The target is a phosducin domain-containing protein from a land plant, and the sequence used here may be just one domain of it. Our binder is a nanobody, numbered straight along its chain instead of by an antibody scheme.

The target sequence: MREATRVVRFGSVVPISGSDFVREVSQAPADVWVVVLLYKDGIQECGILLGCLEELARRYPATKFVKIISTDCIPNYPDRNLPTVLVYNNSAVKATYLGLHQFGLRKCTPEAVALALCQSDPVLT

The starting nanobody: DVQLQASGGGSVQAGGSLRLSCVASQNISDNMILGWYRQVPGSQRERVALILRDVTNYAGSVEGRFTISRDNAKNSIYLQMNNLKPEDSAVYYCRAFTRYSYWGQGTQVTVSS

Predicted starting complex, target first:
Amino acid sequence: MREATRVVRFGSVVPISGSDFVREVSQAPADVWVVVLLYKDGIQECGILLGCLEELARRYPATKFVKIISTDCIPNYPDRNLPTVLVYNNSAVKATYLGLHQFGLRKCTPEAVALALCQSDPVLT
Amino acid sequence: DVQLQASGGGSVQAGGSLRLSCVASQNISDNMILGWYRQVPGSQRERVALILRDVTNYAGSVEGRFTISRDNAKNSIYLQMNNLKPEDSAVYYCRAFTRYSYWGQGTQVTVSS
Repeated sequence: MREATRVVRFGSVVPISGSDFVREVSQAPADVWVVVLLYKDGIQECGILLGCLEELARRYPATKFVKIISTDCIPNYPDRNLPTVLVYNNSAVKATYLGLHQFGLRKCTPEAVALALCQSDPVLT
Repeated sequence: DVQLQASGGGSVQAGGSLRLSCVASQNISDNMILGWYRQVPGSQRERVALILRDVTNYAGSVEGRFTISRDNAKNSIYLQMNNLKPEDSAVYYCRAFTRYSYWGQGTQVTVSS
């Protein structure tokens, strides 16, 4: 068994563990886009981006948003890469974003994050 | 289905201006991501400009020369293209992001030296 698809039924950024990653991210249904935030508590830029992603999750509830402590996802993942966003679809990584600056030079807003995520693919639905 | 009808392309001399228009068959909502892309034969479509609400995003090659805008009352998206260069010649496609991605049919822009 796995968590069933939740088209239009997501709505928040869900915390997951490393043991959940394959089920929650890699094995998500082929028509579901998954946005994964790698983060650590205490890093201010992670909190800023998480705030934007929470708003996007509310606005675009057919897109699945999850967060995972970075070292639970990738052992020894360097803090200098945080926040990191991975975009998954159809069991494959479609995009990787290292650092908050990829979403805006001076102000990270939900709109700026949305436009960055959707440059090539219809990630937000 | 959202149908998009693009228009406003044509031939102009370098330095000239064109305004592209795209009319949607359904109301354009504030959460809809709208954009213009362009394609020359043999290449992938490339992003020119995106807009979500009042926030815009431009390709570096057009920033300062092109302006994307929207008019929700007219279900329309626009691209004002100023100071056109021969390298801007392409078929321009409008796009709307919803649950699916919808594309206009394209409008040819040709900029001569």

The site lies mostly near the target's C-terminus. Helices contribute Arg59, Glu111, Ala112, Ala114, Leu115 and Cys118, and loops add Tyr60, Gln119, Pro122, Leu124 and Thr125. Every structure here is computed, and every effect on binding is a prediction, not a measurement.

Each candidate is compared with the parent sequence, meaning the best design so far. Swaps are always in the binder, and the residues they touch belong to the target.

We begin in CDR2 with Leu52→Ile + Asn57→Arg. Leu52 rests against the target's Glu111 and Leu115, and Asn57 also meets Leu115. Predicted binding is weaker. The candidate has no reliable placement, so we cannot read new contacts. Branching closer to the backbone at 52, or a long charged chain at 57, could each disturb the fit around Leu115.

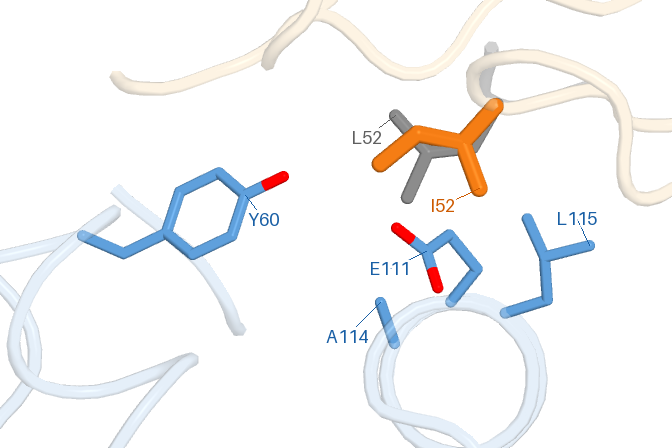
Leu52→Ile near the target's Tyr60, Glu111, Ala114 and Leu115, with the old side chain gray, the new one orange and target residues blue. In every panel, a dashed line is a polar contact in that particular model; the text follows the consensus of the predictions, so the two can differ.

Leu50→Tyr + Ile51→Ser changes two CDR2 neighbours. Leu50 lies against Leu115, which Ile51 only grazes. This candidate comes out far behind in the prediction, again with an uncertain placement. Tyrosine may be too bulky here, or serine may remove hydrophobic support from within the nanobody.

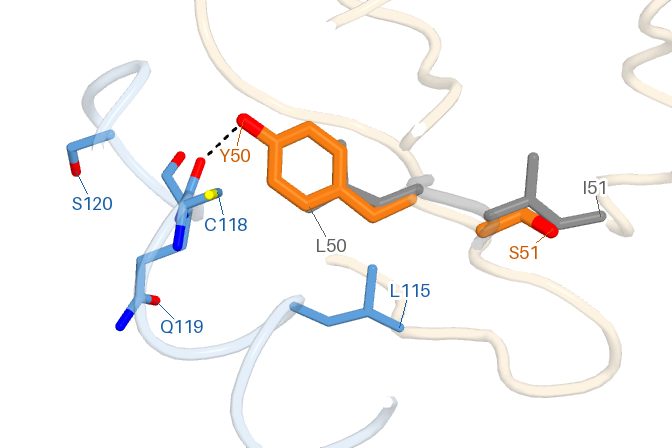
Leu50→Tyr + Ile51→Ser, with the target's Leu115, Cys118, Gln119 and Ser120.

Next is Ser29→Asn + Asp54→Gly, in CDR1 and CDR2, where neither original residue keeps a contact with the target. The pair is predicted to be harmless, with no real gain. The replacements also stay clear, although the binder's Leu50 loses its contact with Leu115. These positions probably have little say in the interface.

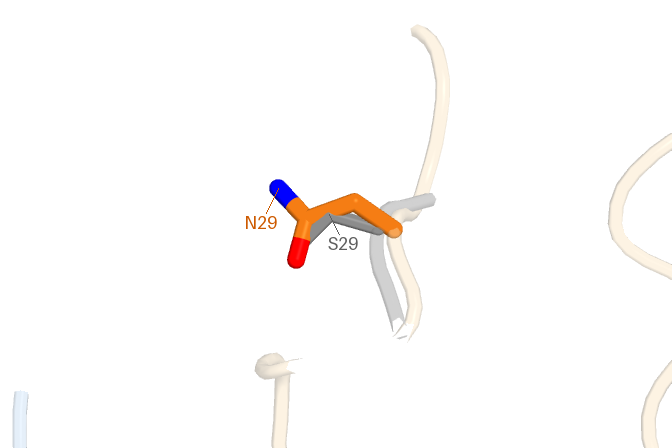
Ser29→Asn, with no target residue near enough to draw.

Ile51→Val + Phe97→Ile combines a residue that skims Leu115 with a CDR3 ring that sits against Cys118 and Pro122. Predicted binding is essentially unchanged. Both replacements keep those contacts, and the binder's Leu50 now reaches Gln119. The patch facing position 97 seems to accept a hydrophobic side chain with or without a ring.

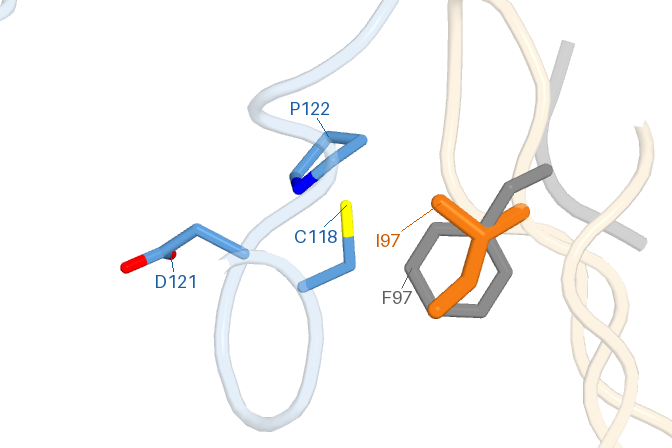
Phe97→Ile beside the target's Cys118, Asp121 and Pro122.

Now consider Ile33→Phe + Ser101→Val. Ile33, in CDR1, nestles against Leu115 and Cys118, while Ser101, in CDR3, meets Pro122. The modelled interaction gets weaker. Phe33 keeps the old partners and adds Tyr60, Ala114 and Leu124, whereas Val101 lets go of the target. Touching more residues need not mean fitting better: the ring may crowd this spot, though the swap at 101 could also be responsible.

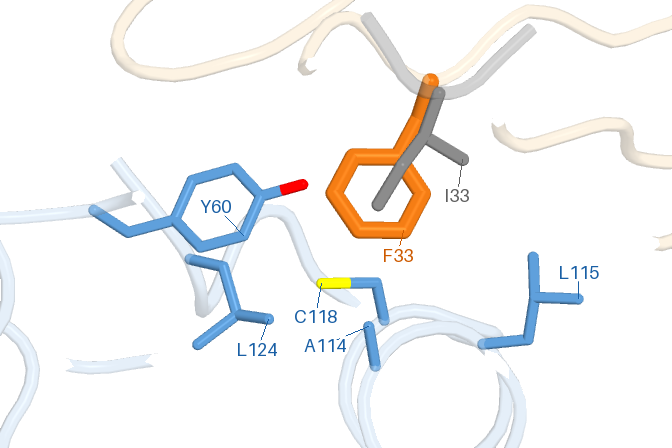
Ile33→Phe among the target's Tyr60, Ala114, Leu115, Cys118 and Leu124.

Both swaps in Thr98→Gly + Tyr102→Leu fall in CDR3. Thr98 brushes Leu124 and Thr125, and Tyr102 has no lasting contact. Predicted binding is much stronger, and this becomes the parent sequence. Gly98 only grazes Thr125, Leu102 stays off the target, and the binder's framework Arg47 settles against Gln119. Such small contact changes hardly explain the gain. The loop may adopt a more suitable shape, but we cannot credit either swap alone.

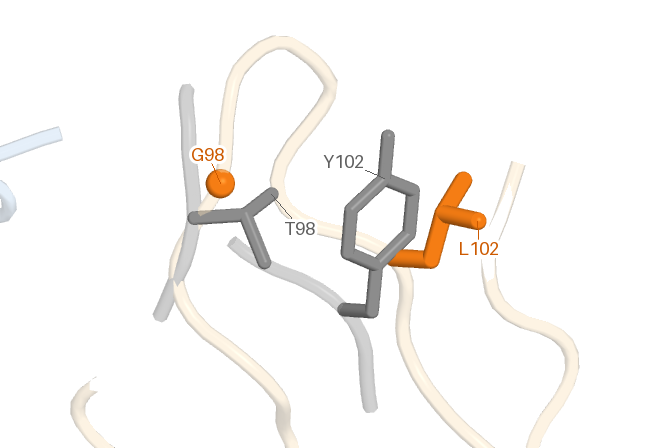
Thr98→Gly + Tyr102→Leu, with no target residue within drawing range.

From this parent sequence comes Asn57→Pro + Arg95→Thr. Asn57 touches Leu115, and Arg95, at the start of CDR3, lightly meets Pro122. The combination is predicted to be very harmful. Pro57 still touches Leu115 and Thr95 makes no stable contact, but the whole nanobody shifts. Its Phe97 leaves Cys118 and Pro122 for Leu124 and Thr125, and its Arg99 moves onto Pro122. Proline may distort the CDR2 backbone, or Arg95 may have been helping to position CDR3.

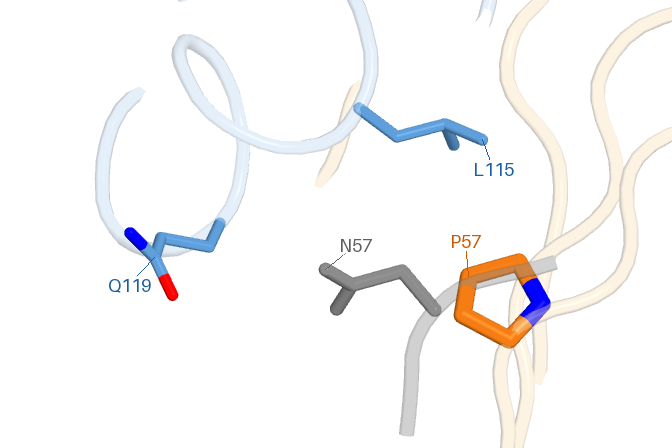
Asn57→Pro near the target's Leu115 and Gln119.

Leu52→Ala + Thr56→Ser trims two CDR2 side chains, one lying against Glu111 and Leu115, the other at the fringe of Leu115. Here the prediction puts the candidate well behind. The same partners remain, and the binder's Ile33 even picks up Tyr60. Alanine probably covers much less of the helix than leucine does, though serine may share the cost.

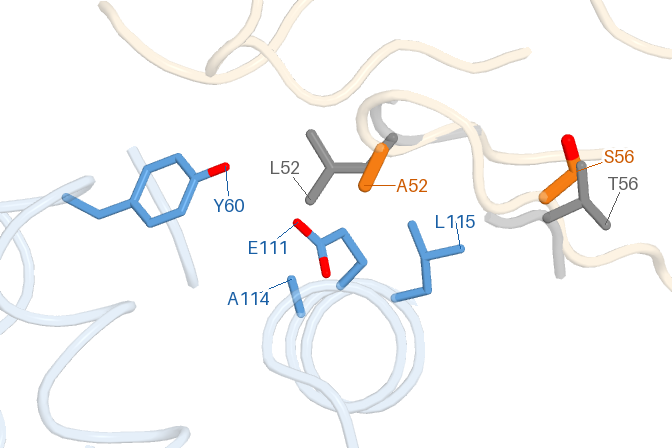
Leu52→Ala + Thr56→Ser, with the target's Tyr60, Glu111, Ala114 and Leu115.

In Asn57→Gly + Gly98→Arg, the outgoing residues touch Leu115 and skim Thr125, respectively. The modelled interaction stays about level, so we keep the parent sequence. Gly57 has only a faint contact with Leu115, and Arg98 grazes Thr125 as glycine did. Unless the effects cancel, position 57 needs little side chain, and position 98 does not strictly need glycine.

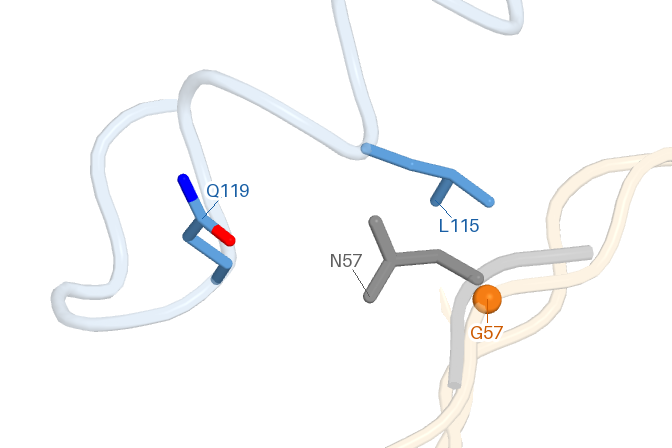
Asn57→Gly, shown with the target's Leu115 and Gln119.

Ile28→Leu + Tyr100→Gly alters CDR1 and CDR3 at positions with no sustained target contact. This candidate comes out ahead in the prediction, and both swaps join the parent sequence. Neither new residue engages the target, so contacts offer no explanation. An indirect effect on loop shape is plausible, from either swap or both.

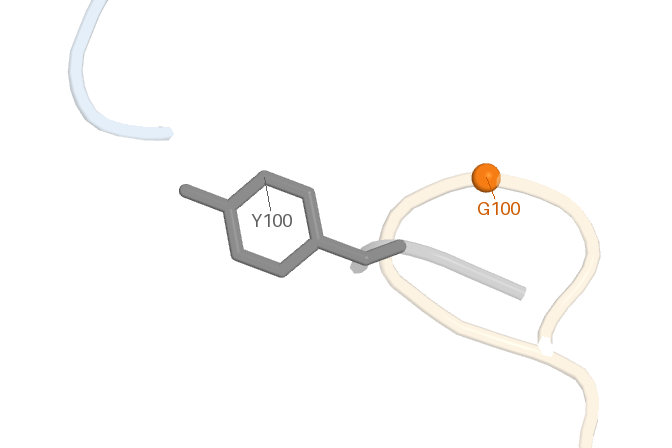
Tyr100→Gly, with no target residue close enough to appear.

We return to CDR2 for Arg53→Leu + Val55→Arg. Arg53 lies along Glu111 and forms a salt bridge with it, despite the like charge of the target's Arg59 nearby. Val55 touches Glu111 and Leu115. Predicted binding is far weaker. Both new residues touch Glu111, but the salt bridge is gone, and so is the contact between position 55 and Leu115. Moving the arginine apparently sacrifices a charge pair and a hydrophobic contact, which relief from Arg59 does not repay.

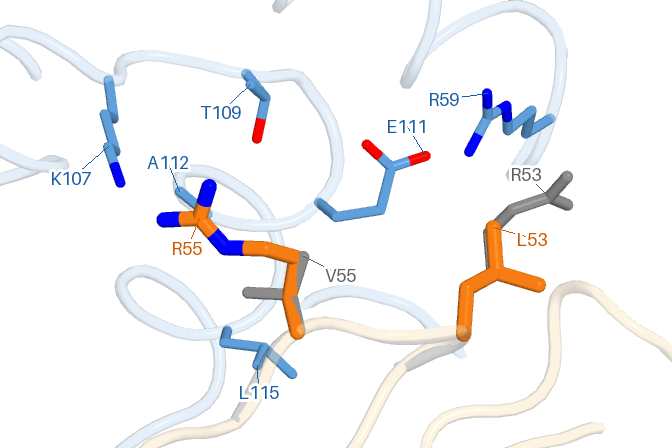
Arg53→Leu + Val55→Arg, with target residues including Arg59, Glu111, Ala112 and Leu115.

Take Ile33→Met + Asn57→Lys. In the current parent sequence, Ile33 touches Leu115, Cys118 and Leu124, and Asn57 still meets Leu115. The modelled interaction gets much weaker, and no dependable arrangement of the complex emerges. Flexible methionine may be a poor substitute for compact isoleucine, and lysine brings a charge close to a hydrophobic residue.

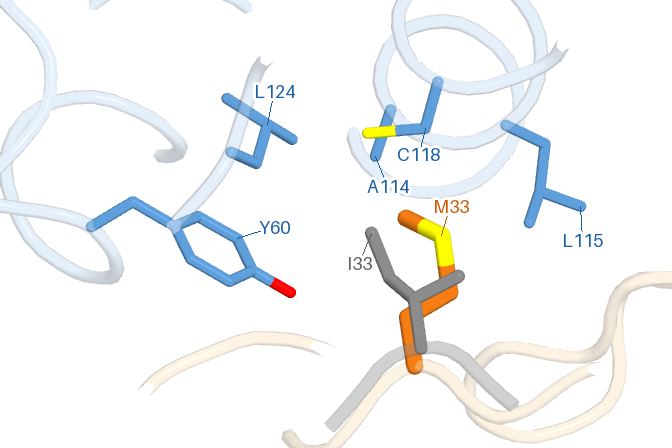
Ile33→Met, surrounded by the target's Tyr60, Ala114, Leu115, Cys118 and Leu124.

Leu52→Asn + Phe97→Ile replaces the leucine against Glu111 and Leu115 and the ring against Cys118 and Pro122. The pair is predicted to be harmful. Both positions keep their partners. Elsewhere, the binder's Ile33 reaches Ala114, its Leu50 reaches Gln119, and its Gly100 backbone hydrogen-bonds to Thr125. Since Ile97 was tolerated in an earlier pair, suspicion falls on Asn52, whose polar amide is a poor match for Leu115.

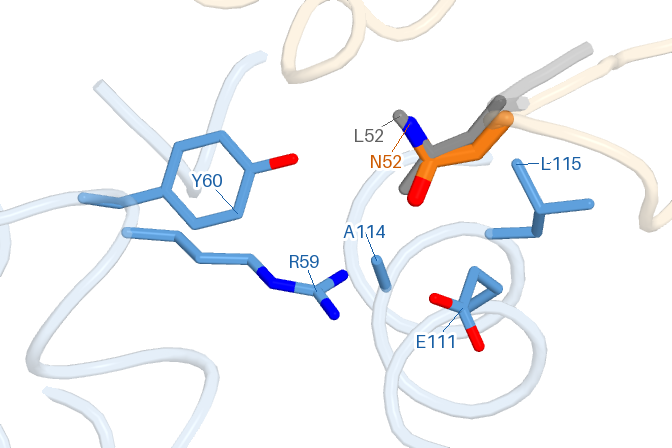
Leu52→Asn near the target's Arg59, Tyr60, Glu111, Ala114 and Leu115.

With Leu52→Asp + Arg53→Gln, we change that same leucine and the arginine paired with Glu111. The candidate falls far behind in the prediction, and its position on the target is uncertain. Electrostatics offers a likely reason: aspartate puts a negative charge near Glu111 just as glutamine removes the positive one.

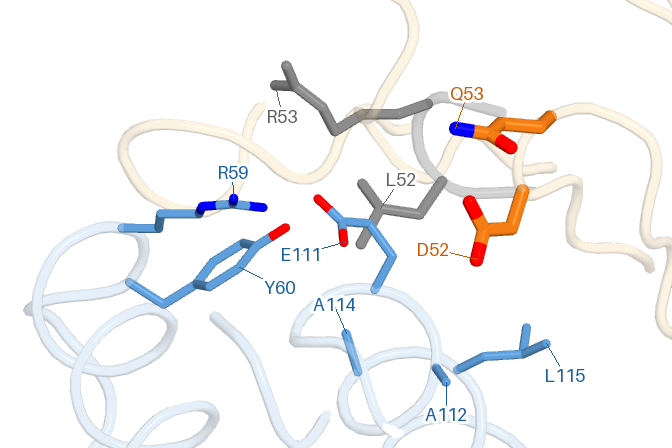
Leu52→Asp + Arg53→Gln, with target residues including Arg59, Tyr60, Glu111 and Leu115.

Ile33→Tyr + Asn57→Tyr puts rings at two positions that touch Leu115, with Ile33 also meeting Cys118 and Leu124. Predicted binding is a great deal weaker. There is no trustworthy complex to inspect, but either tyrosine could be too large to sit comfortably against the helix.

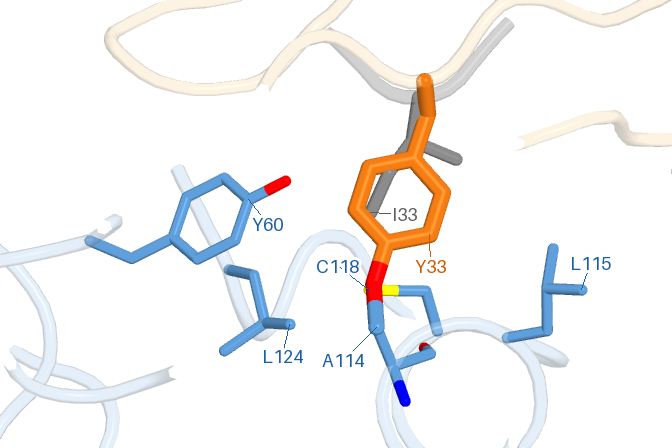
Ile33→Tyr, with the target's Tyr60, Ala114, Leu115, Cys118 and Leu124.

Ile33→Leu comes on its own, exchanging the residue against Leu115, Cys118 and Leu124 for its isomer. This swap is predicted to be strongly harmful, and the nanobody finds no convincing placement. Here we can assign the loss to one position. Size and hydrophobicity hardly change, so isoleucine's shape, branched next to the backbone, probably matters, either for the fit or for the nanobody's own structure. That also agrees with the phenylalanine, methionine and tyrosine candidates.

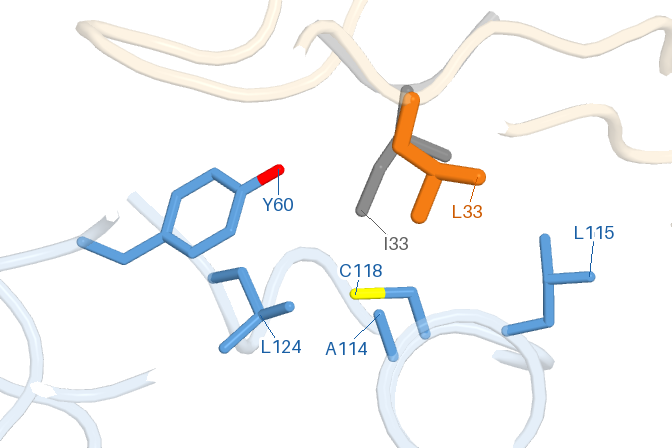
Ile33→Leu amid the target's Tyr60, Ala114, Leu115, Cys118 and Leu124.

Ser101→Asp changes a CDR3 residue that by now only brushes Pro122. The modelled interaction gets stronger, and the swap enters the parent sequence. Asp101 has no persistent target contact, but the binder's Arg99 gains a hydrogen bond to the backbone of the target's Arg59. Aspartate may help arrange the loop so that this arginine can reach. Simply leaving Pro122 seems insufficient, since Val101 did that too, albeit alongside another swap.

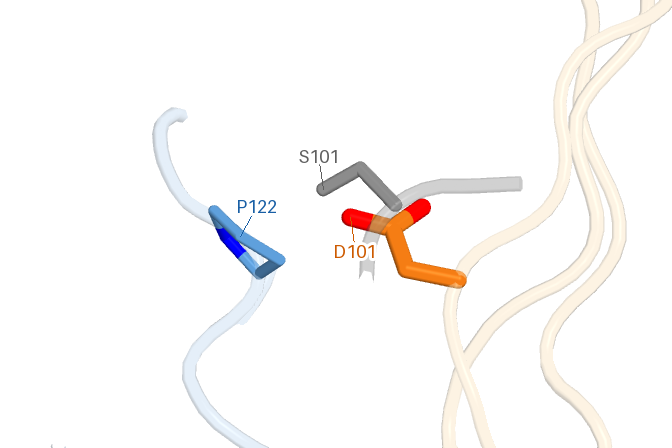
Ser101→Asp near the target's Pro122, with the old binder laid onto the new pose.

Asn57→Gly, now alone, removes a side chain that rests against Leu115. The prediction shows no appreciable change, and the parent sequence stays. Glycine keeps just a glancing contact, so asparagine seems to contribute little. Arginine, lysine, tyrosine and proline here all appeared in losing pairs, which may mean that bulk or rigidity is unwelcome, though none was tested alone.

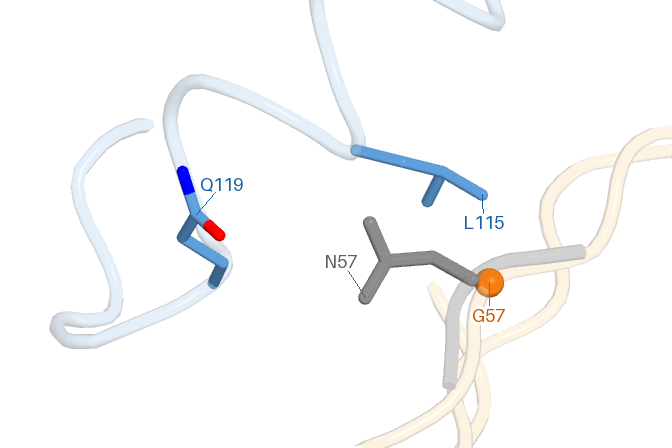
Asn57→Gly as a single swap, beside the target's Leu115 and Gln119.

The best design overall carries Ile28→Leu + Thr98→Gly + Tyr100→Gly + Ser101→Asp + Tyr102→Leu. Its predicted binding is much stronger than that of the starting nanobody, and its interface is modelled with confidence.

The final sequence: DVQLQASGGGSVQAGGSLRLSCVASQNLSDNMILGWYRQVPGSQRERVALILRDVTNYAGSVEGRFTISRDNAKNSIYLQMNNLKPEDSAVYYCRAFGRGDLWGQGTQVTVSS

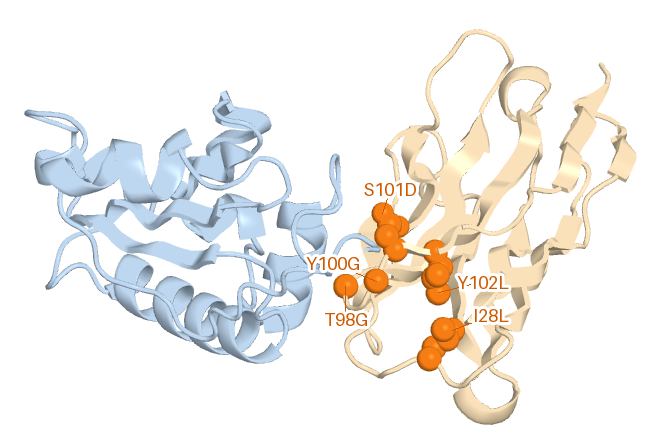
The whole final complex, with the target pale blue, the binder pale orange and the side chains that differ from the start as orange spheres.

So what does this target want? The predictions favor a close hydrophobic fit around its Leu115, with a positive charge facing its Glu111. In the final model, the binder's Leu50, Leu52 and Val55 cover Leu115, and Arg53 supplies the salt bridge. Position 97 meets Cys118 and Pro122, where phenylalanine or isoleucine appears acceptable. Isoleucine is favored at 33, where it ends up against Leu124 and where even leucine is predicted to be costly.

Around that core, the binder's Asn31 hydrogen-bonds through its backbone to Tyr60, and its Arg47, Gly98 and Arg99 bond to the backbones of Gln119, Leu124 and Arg59, respectively. The predicted gains come from positions with little direct contact, mostly in CDR3, including aspartate at 101.

The predictions argue against rings at 33, against small, polar or acidic residues at 52, and against giving up the charge at 53. More tentatively, they discourage tyrosine at 50 and large or rigid residues at 57. They favor keeping the helix-facing side chains and tuning the loops around them.